# Binder variants against a DUF4157 domain-containing protein

The target is a DUF4157 domain-containing protein from the Terrabacteria group.

Target sequence: MQLRHVEKIAEDAGIGLKGIKIEIVRDAELIGKDLYGWADPKGNRILLYPDAFSSKENLVKTLGHERIHIYQTKTFGKPLAYEMLIEFEKGAYGSEDAWWEYFKRKGR

Starting binder: QEIKERAKEFKKEAFELLEKAEEQLSKPRLFLDTLERLKELIENSDLVSDELKEKAIEYLMEATELSGDGLKGLKKIIEEIEEANQ

Computed backbone of the complex, before any changes:
């Protein structure tokens, strides 16, 4: 999938990417490893791994999940305590259905 | 008196941001921006104890689930802030 299509999908889901770079990791050895995405808030960057592209739903949820991590770190700081790390993941996972619903409404 | 009036103005401003956030649950980019403004209002206020700031941060983190549950907690914190300044 081309980067331009990923950016369009993010826009349709309401995922703001201003100042954020998307990098697609094209490594076939990672297929099936259950590795979806990674947020690099310091570099304003989101990495997408092959399994994120297994469905449009997975791609939207991965983009939204990692976008929340950039917001959380910028807003609340690095999650240095294990309890804070757990809360960040809870928020990011909790947001995934909302991003997918926003995309489905827009993508009609 | 001055502190009591400031606490009323703080509550008014905070509730306006909360109401805006509730309306913006369908527009996540705007919702997250409004949460940040609410965080800044609370963090920068000398009317808010460190304990209440910490509790507010916990509810702000919960609100990143893009649901209304964290907002309910924030409403209670804002009421407690005004009560603490009576």
């Amino acid at each position: 999938m081309q980067l331009r299509h990923v950016e369009k999908i993010a826009e349709d889901a309401g995922i703001g990417l201003k100042g954020i770079k998307i990098e697609i990791v094209r490594d076939a050895e990672l297929i099936g490893k259950d590795l979806y995405g990674w947020a690099d808030p310091k570099g304003n960057r989101i990495l997408l791994y092959p399994d994120a592209f297994s469905s449009k739903e997975n791609l939207v949820k991965t983009l939204g999940h990692e976008r929340i991590h950039i917001y959380q770190t910028k807003t609340f700081g690095k999650p240095l305590a294990y309890e804070m790390l757990i809360e960040f993941e809870k928020g990011a996972y909790g947001s995934e259905d909302a991003w997918w619903e926003y995309f489905k409404r827009k993508g009609r | 008196q001055e502190i009591k009036e400031r606490a009323k103005e703080f509550k008014k401003e905070a509730f306006e941001l909360l109401e805006k956030a509730e309306e913006q649950l369908s527009k996540p980019r705007l919702f997250l921006d409004t949460l940040e403004r609410l965080k800044e209002l609370i963090e920068n206020s000398d009317l808010v104890s460190d304990e209440l700031k910490e509790k507010a941060i916990e509810y702000l983190m919960e609100a990143t689930e893009l649901s209304g549950d964290g907002l309910k907690g924030l409403k209670k914190i804002i009421e407690e802030i005004e009560e603490a300044n009576q």

Every structure here is a computed model, and every binding outcome is predicted from those models rather than measured.

## The end of binder helix 3 and the adjoining loop

Binder L66, in the loop after helix 3, rests against target S95, A98 and W99. Is the L66Y variant going to bind the target worse?

Prediction: Yes, far worse. The variant has no reliably modelled position on the target. Tyrosine's rigid ring may be too large for a space that accommodates leucine, and L66 stays.

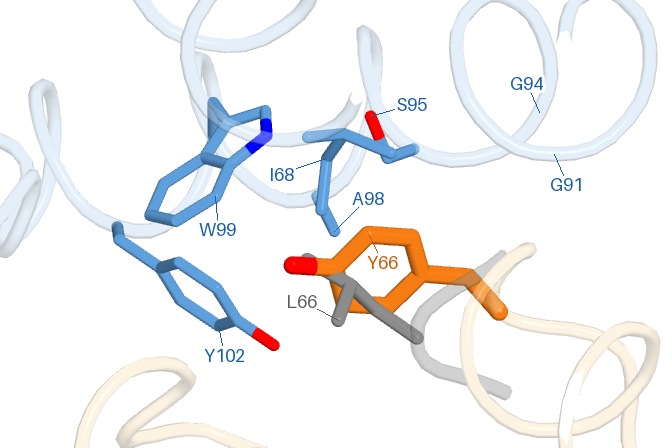
L66Y overlaid on the earlier design's pose near target S95, A98 and W99, with the old side chain gray, the new one orange and target residues blue. The close-ups each come from a single predicted structure, whose polar contacts are dashed; the discussion ignores those that don't recur across predictions.

Binder E65, on helix 3, lies over target G91 and G94. In what direction, if any, would E65H move binding?

Prediction: Steeply downward, and the binder's placement becomes uncertain. Glycines leave the target's helical backbone exposed, and a ring may lie against it less easily than a flexible chain does. E65 stays.

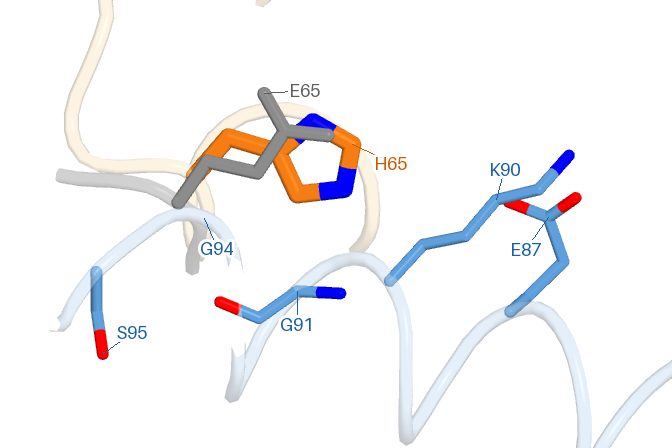
E65H with target E87, K90, G91 and G94.

## The binder's helical face

Binder L32, on helix 2, contacts target I68 and Y71 and has a backbone hydrogen bond with Y71. Would L32Q bind any differently from the best design so far, still the starting binder?

Prediction: Yes, much more weakly. No convincing complex emerges. A polar amide is probably a poor replacement for leucine against these largely nonpolar side chains, and the substitution is dropped.

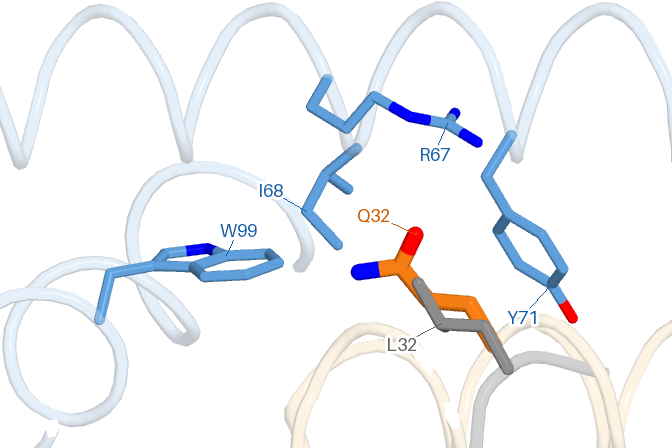
L32Q with target R67, I68, Y71 and W99.

Binder L60, on helix 3, leans on target F76. Does binding survive L60K intact?

Prediction: No, it weakens greatly, leaving no dependable arrangement to inspect. Binder I57, L60 and M61 all meet the same phenylalanine, so lysine likely brings a charge into a hydrophobic cluster. L60 is retained.

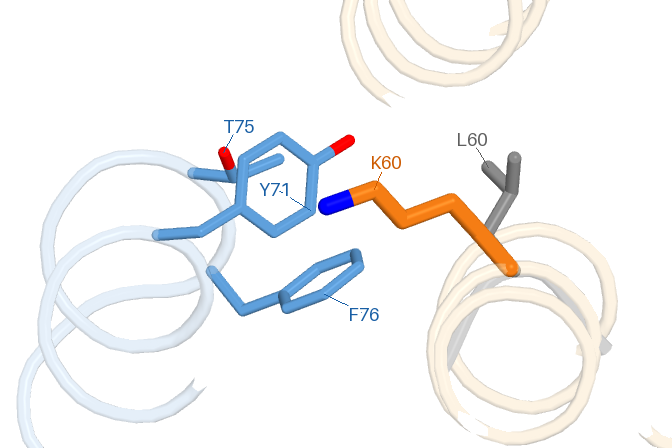
L60K overlaid on the earlier design's pose, with target Y71, T75 and F76.

Binder E65 still covers target G91 and G94. If E65G removed its side chain, would binding suffer?

Prediction: Yes, binding would suffer, and the binder cannot be placed with confidence. Glycine offers no side chain for packing and tends to loosen helices, either of which could account for the loss. The starting binder remains the best design so far.

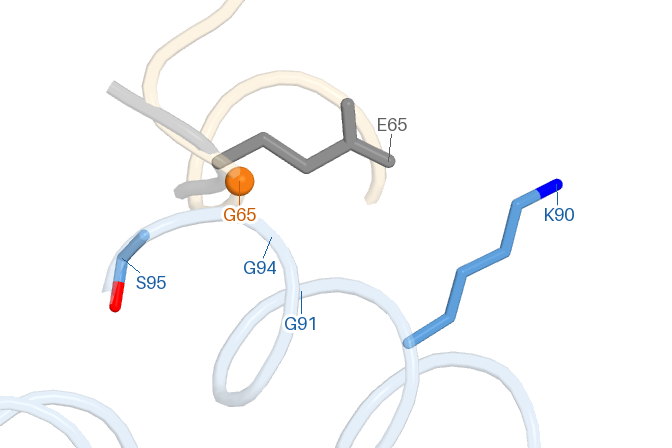
E65G with target K90, G91, G94 and S95.

Binder R29, near the start of helix 2, only grazes target G14 and G16. Is the R29P variant going to bind worse?

Prediction: No, better. P29 settles against target G14, W99 and Y102. Nearby, binder S26 gains a backbone hydrogen bond with target R105, while binder K27 and P28 reach target Y102 and A98, respectively. In exchange, binder L32 loses its hydrogen bond with target Y71, and binder K39 and L66 lose their respective contacts with target F76 and W99.

Proline is well tolerated in a helix's first turn, and its compact ring probably suits the target's aromatic side chains. R29P is carried forward.

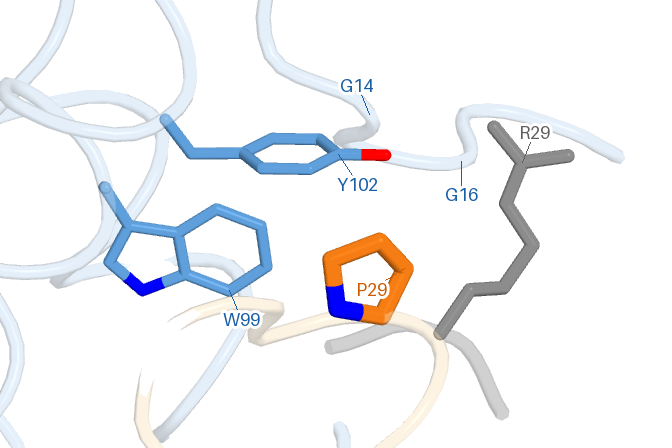
R29P with target G14, G16, W99 and Y102.

With P29 in place, binder E65 touches target K90 and G91 and sits near the similarly charged target E87. Which way, if at all, would E65R move binding?

Prediction: Neither way; it stays about level. R65 keeps both contacts and forms a salt bridge with target E87, but now has a like charge beside it in target K90. The electrostatic gain and cost may cancel. E65 is kept.

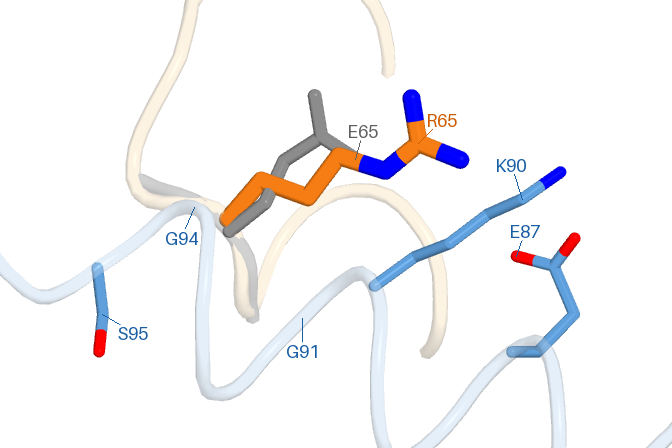
E65R with target E87, K90 and G91.

## Binder helix 2 against target Y71

Binder L35, on helix 2, touches target Y71. Would L35F bind any differently from the best design so far?

Prediction: Yes, far more weakly. The modelled complex is too uncertain to show new contacts. Both residues are hydrophobic, which suggests that phenylalanine's size or flat shape is the difficulty. L35 stays.

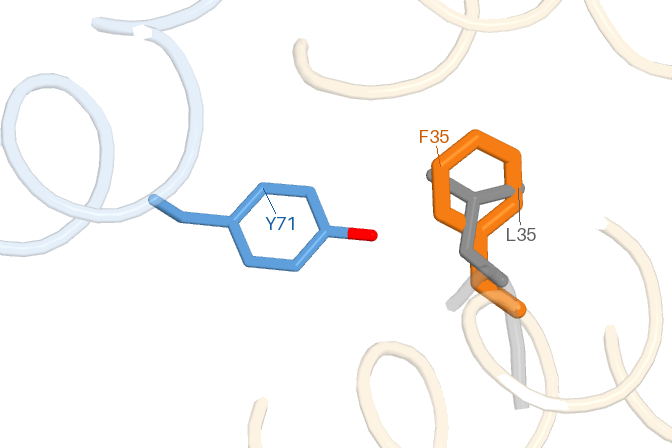
L35F with target Y71.

One helical turn away, binder L32 now spans target I68, Y71 and W99. Does binding come through L32I intact?

Prediction: No, it weakens. I32 holds target I68 and Y71 but misses W99. Binder L35 also parts from target Y71, binder M61 from target M84, and binder E65 from the vicinity of target E87. Isoleucine branches closer to the backbone than leucine, which may alter its reach and how the helices sit. L32 stays.

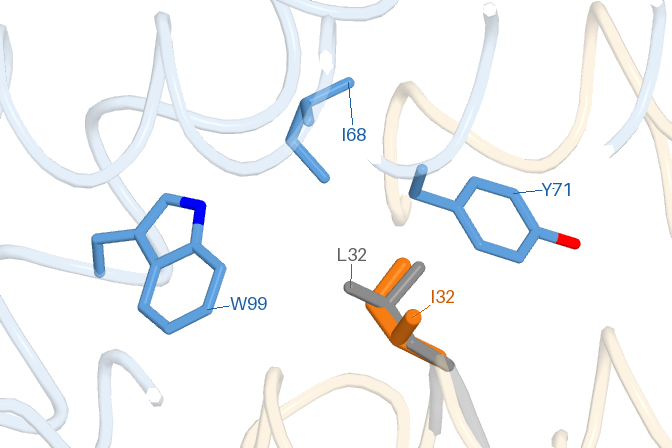
L32I with target I68, Y71 and W99.

L32V puts a smaller side chain in place of the same binder leucine, which contacts target I68, Y71 and W99. Would binding suffer?

Prediction: Yes, it would. V32 touches only target Y71. Again binder M61 loses target M84, and binder E65 is no longer close to target E87. Valine seems too short to bridge the patch, so L32 is kept.

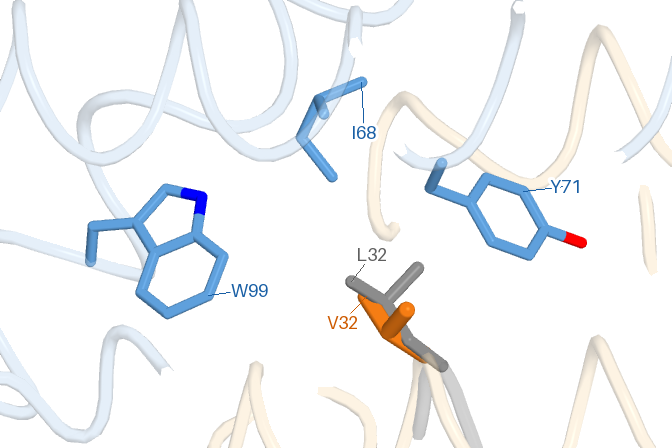
L32V with target I68, Y71 and W99.

## The binder's loops and their neighbours

In the best design so far, binder loop residue L66 meets target S95 and A98. Is the L66Q variant going to bind worse?

Prediction: Yes, worse. Q66 touches the same two residues, so its own contacts do not explain the decline. Elsewhere, binder M61 gains target E87, while binder L35 and E65 lose target Y71 and K90, respectively. A polar side chain may suit this site less well than leucine, which stays.

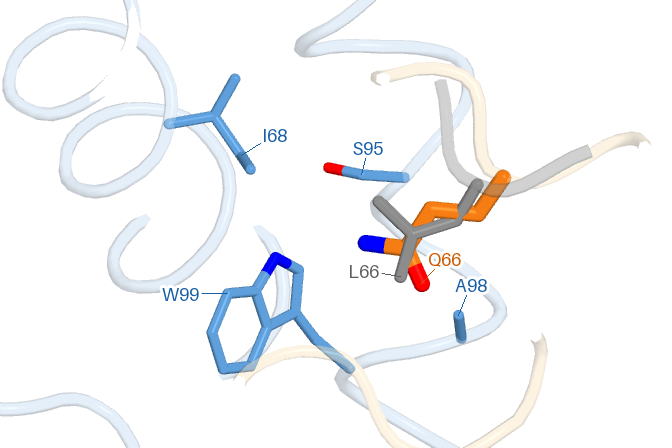
L66Q with target I68, S95, A98 and W99.

Binder K27, in the loop before helix 2, lies against target Y102. In what direction, if any, would K27Y shift binding?

Prediction: Upward. Y27 has the same partner, target Y102, so no new contact explains the gain. An aromatic ring plausibly gives that tyrosine a broader, firmer surface than lysine does. K27Y joins R29P in the best design so far.

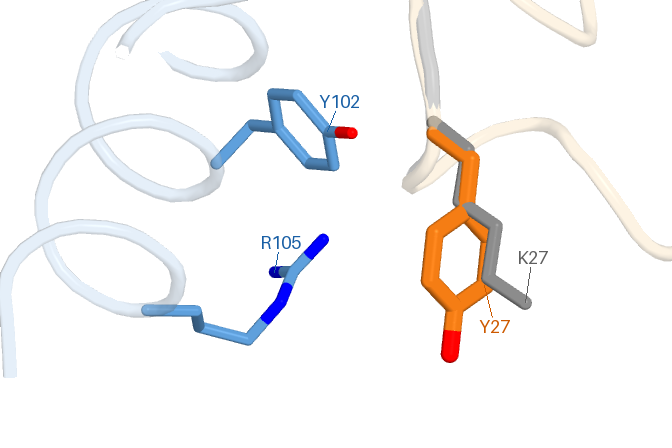
K27Y with target Y102 and R105.

Binder S67, in the loop after helix 3, makes no consistent contact with the target. Would S67K leave binding any different?

Prediction: Yes, much stronger. K67 reaches target G94, where its long methylene chain can probably lie along the exposed helical backbone. That contact alone may not explain so large a gain. S67K is carried forward with K27Y and R29P.

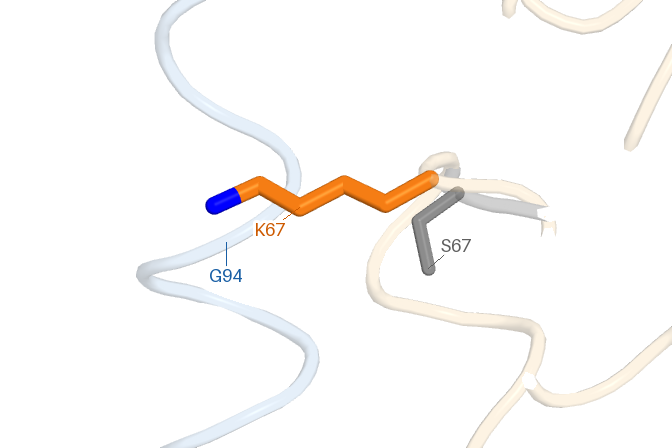
S67K with target G94.

In this updated binder, E65 still contacts target K90 and G91, close to the negative charge of target E87. Does binding survive E65R intact here?

Prediction: Yes, essentially unchanged. R65 keeps the packing and adds a salt bridge with target E87 and a backbone-to-backbone hydrogen bond with target S95. However, it sits near the positive target K90, binder P29 loses target W99, and binder E36 loses a backbone hydrogen bond with target Y71. These changes appear to offset each other, and E65 stays.

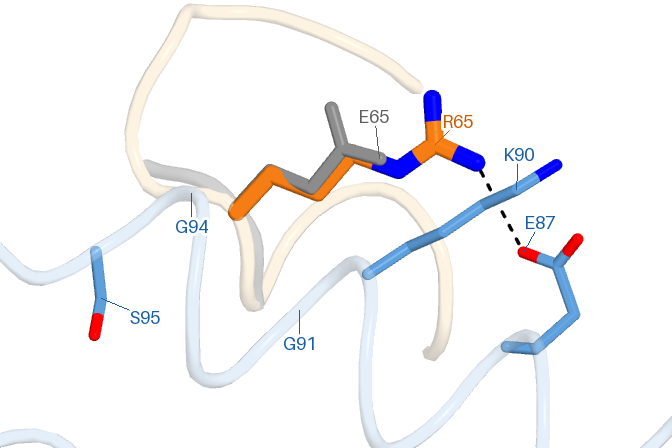
E65R with target E87, K90, G91 and S95.

Binder L66 now rests only on target A98. If L66G were made, would binding suffer?

Prediction: Yes, severely, and no trustworthy bound arrangement remains. Glycine removes the nonpolar side chain and may make the loop too mobile. Leucine seems to matter more than its modest contact suggests, and it is retained.

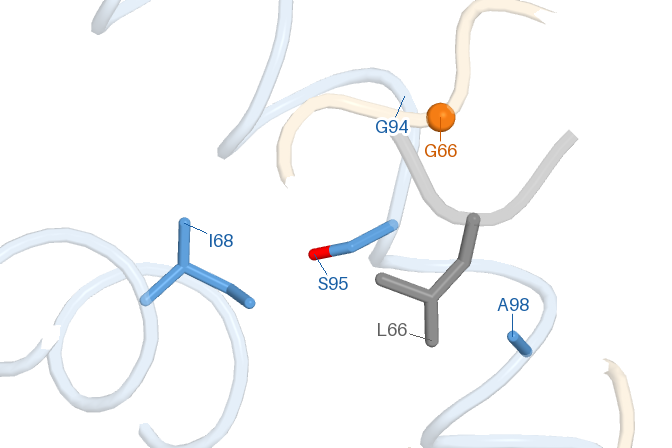
L66G overlaid on the earlier design's pose, with target I68, G94, S95 and A98.

Next along the loop, binder K67 lies against target G94. Is the K67I variant going to bind worse?

Prediction: Yes, far worse. The binder's position on the target is left unresolved. Isoleucine is shorter, branched and uncharged, so lost reach, lost flexibility or lost charge could each contribute. K67 stays.

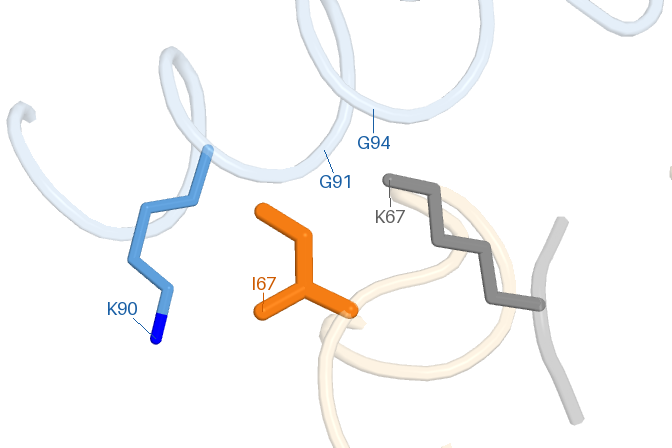
K67I overlaid on the earlier design's pose, with target K90, G91 and G94.

## The whole interface

The best design overall carries K27Y, R29P and S67K. It has a confidently modelled interface and is predicted to bind far better than the starting binder.

Final sequence: QEIKERAKEFKKEAFELLEKAEEQLSYPPLFLDTLERLKELIENSDLVSDELKEKAIEYLMEATELKGDGLKGLKKIIEEIEEANQ

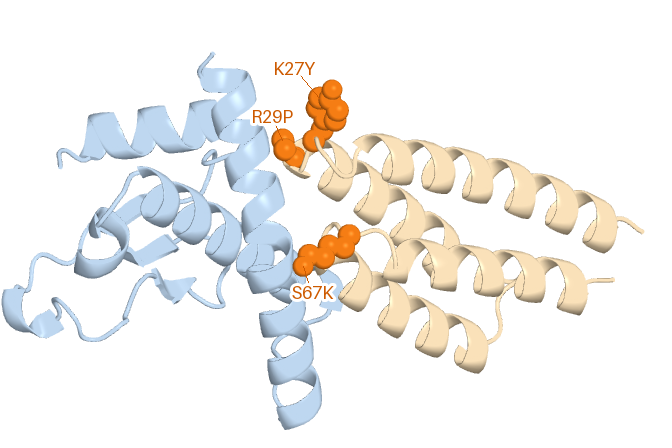
The whole final complex, with the target pale blue, the binder pale orange and the substituted side chains Y27, P29 and K67 as orange spheres.

The predictions favor a hydrophobic centre with closely fitted side chains. On binder helix 2, leucine at 32 spans target I68, Y71 and W99, and leucine at 35 also meets Y71. On helix 3, binder I57, L60 and M61 gather around target F76, with M61 extending to target M84 and F88. Hydrogen bonds border this centre, from binder E36 to target Y71 and T75, binder K39 to the backbone of target T75, and binder T64 to target Q72, although no variant tests these polar positions.

Around target W99 and Y102, the predictions favor rings: tyrosine at binder 27 and proline at 29, flanking P28. Along the target helix from K90 to A98, they favor a long, flexible side chain at binder 65, where glutamate and arginine fare about equally, followed by leucine at 66 and lysine at 67.

On the binder, the predictions argue against glutamine at 32 or 66, lysine at 60, aromatic rings at 35, 65 or 66, glycine at 65 or 66, and side chains that branch close to the backbone at 32 or 67.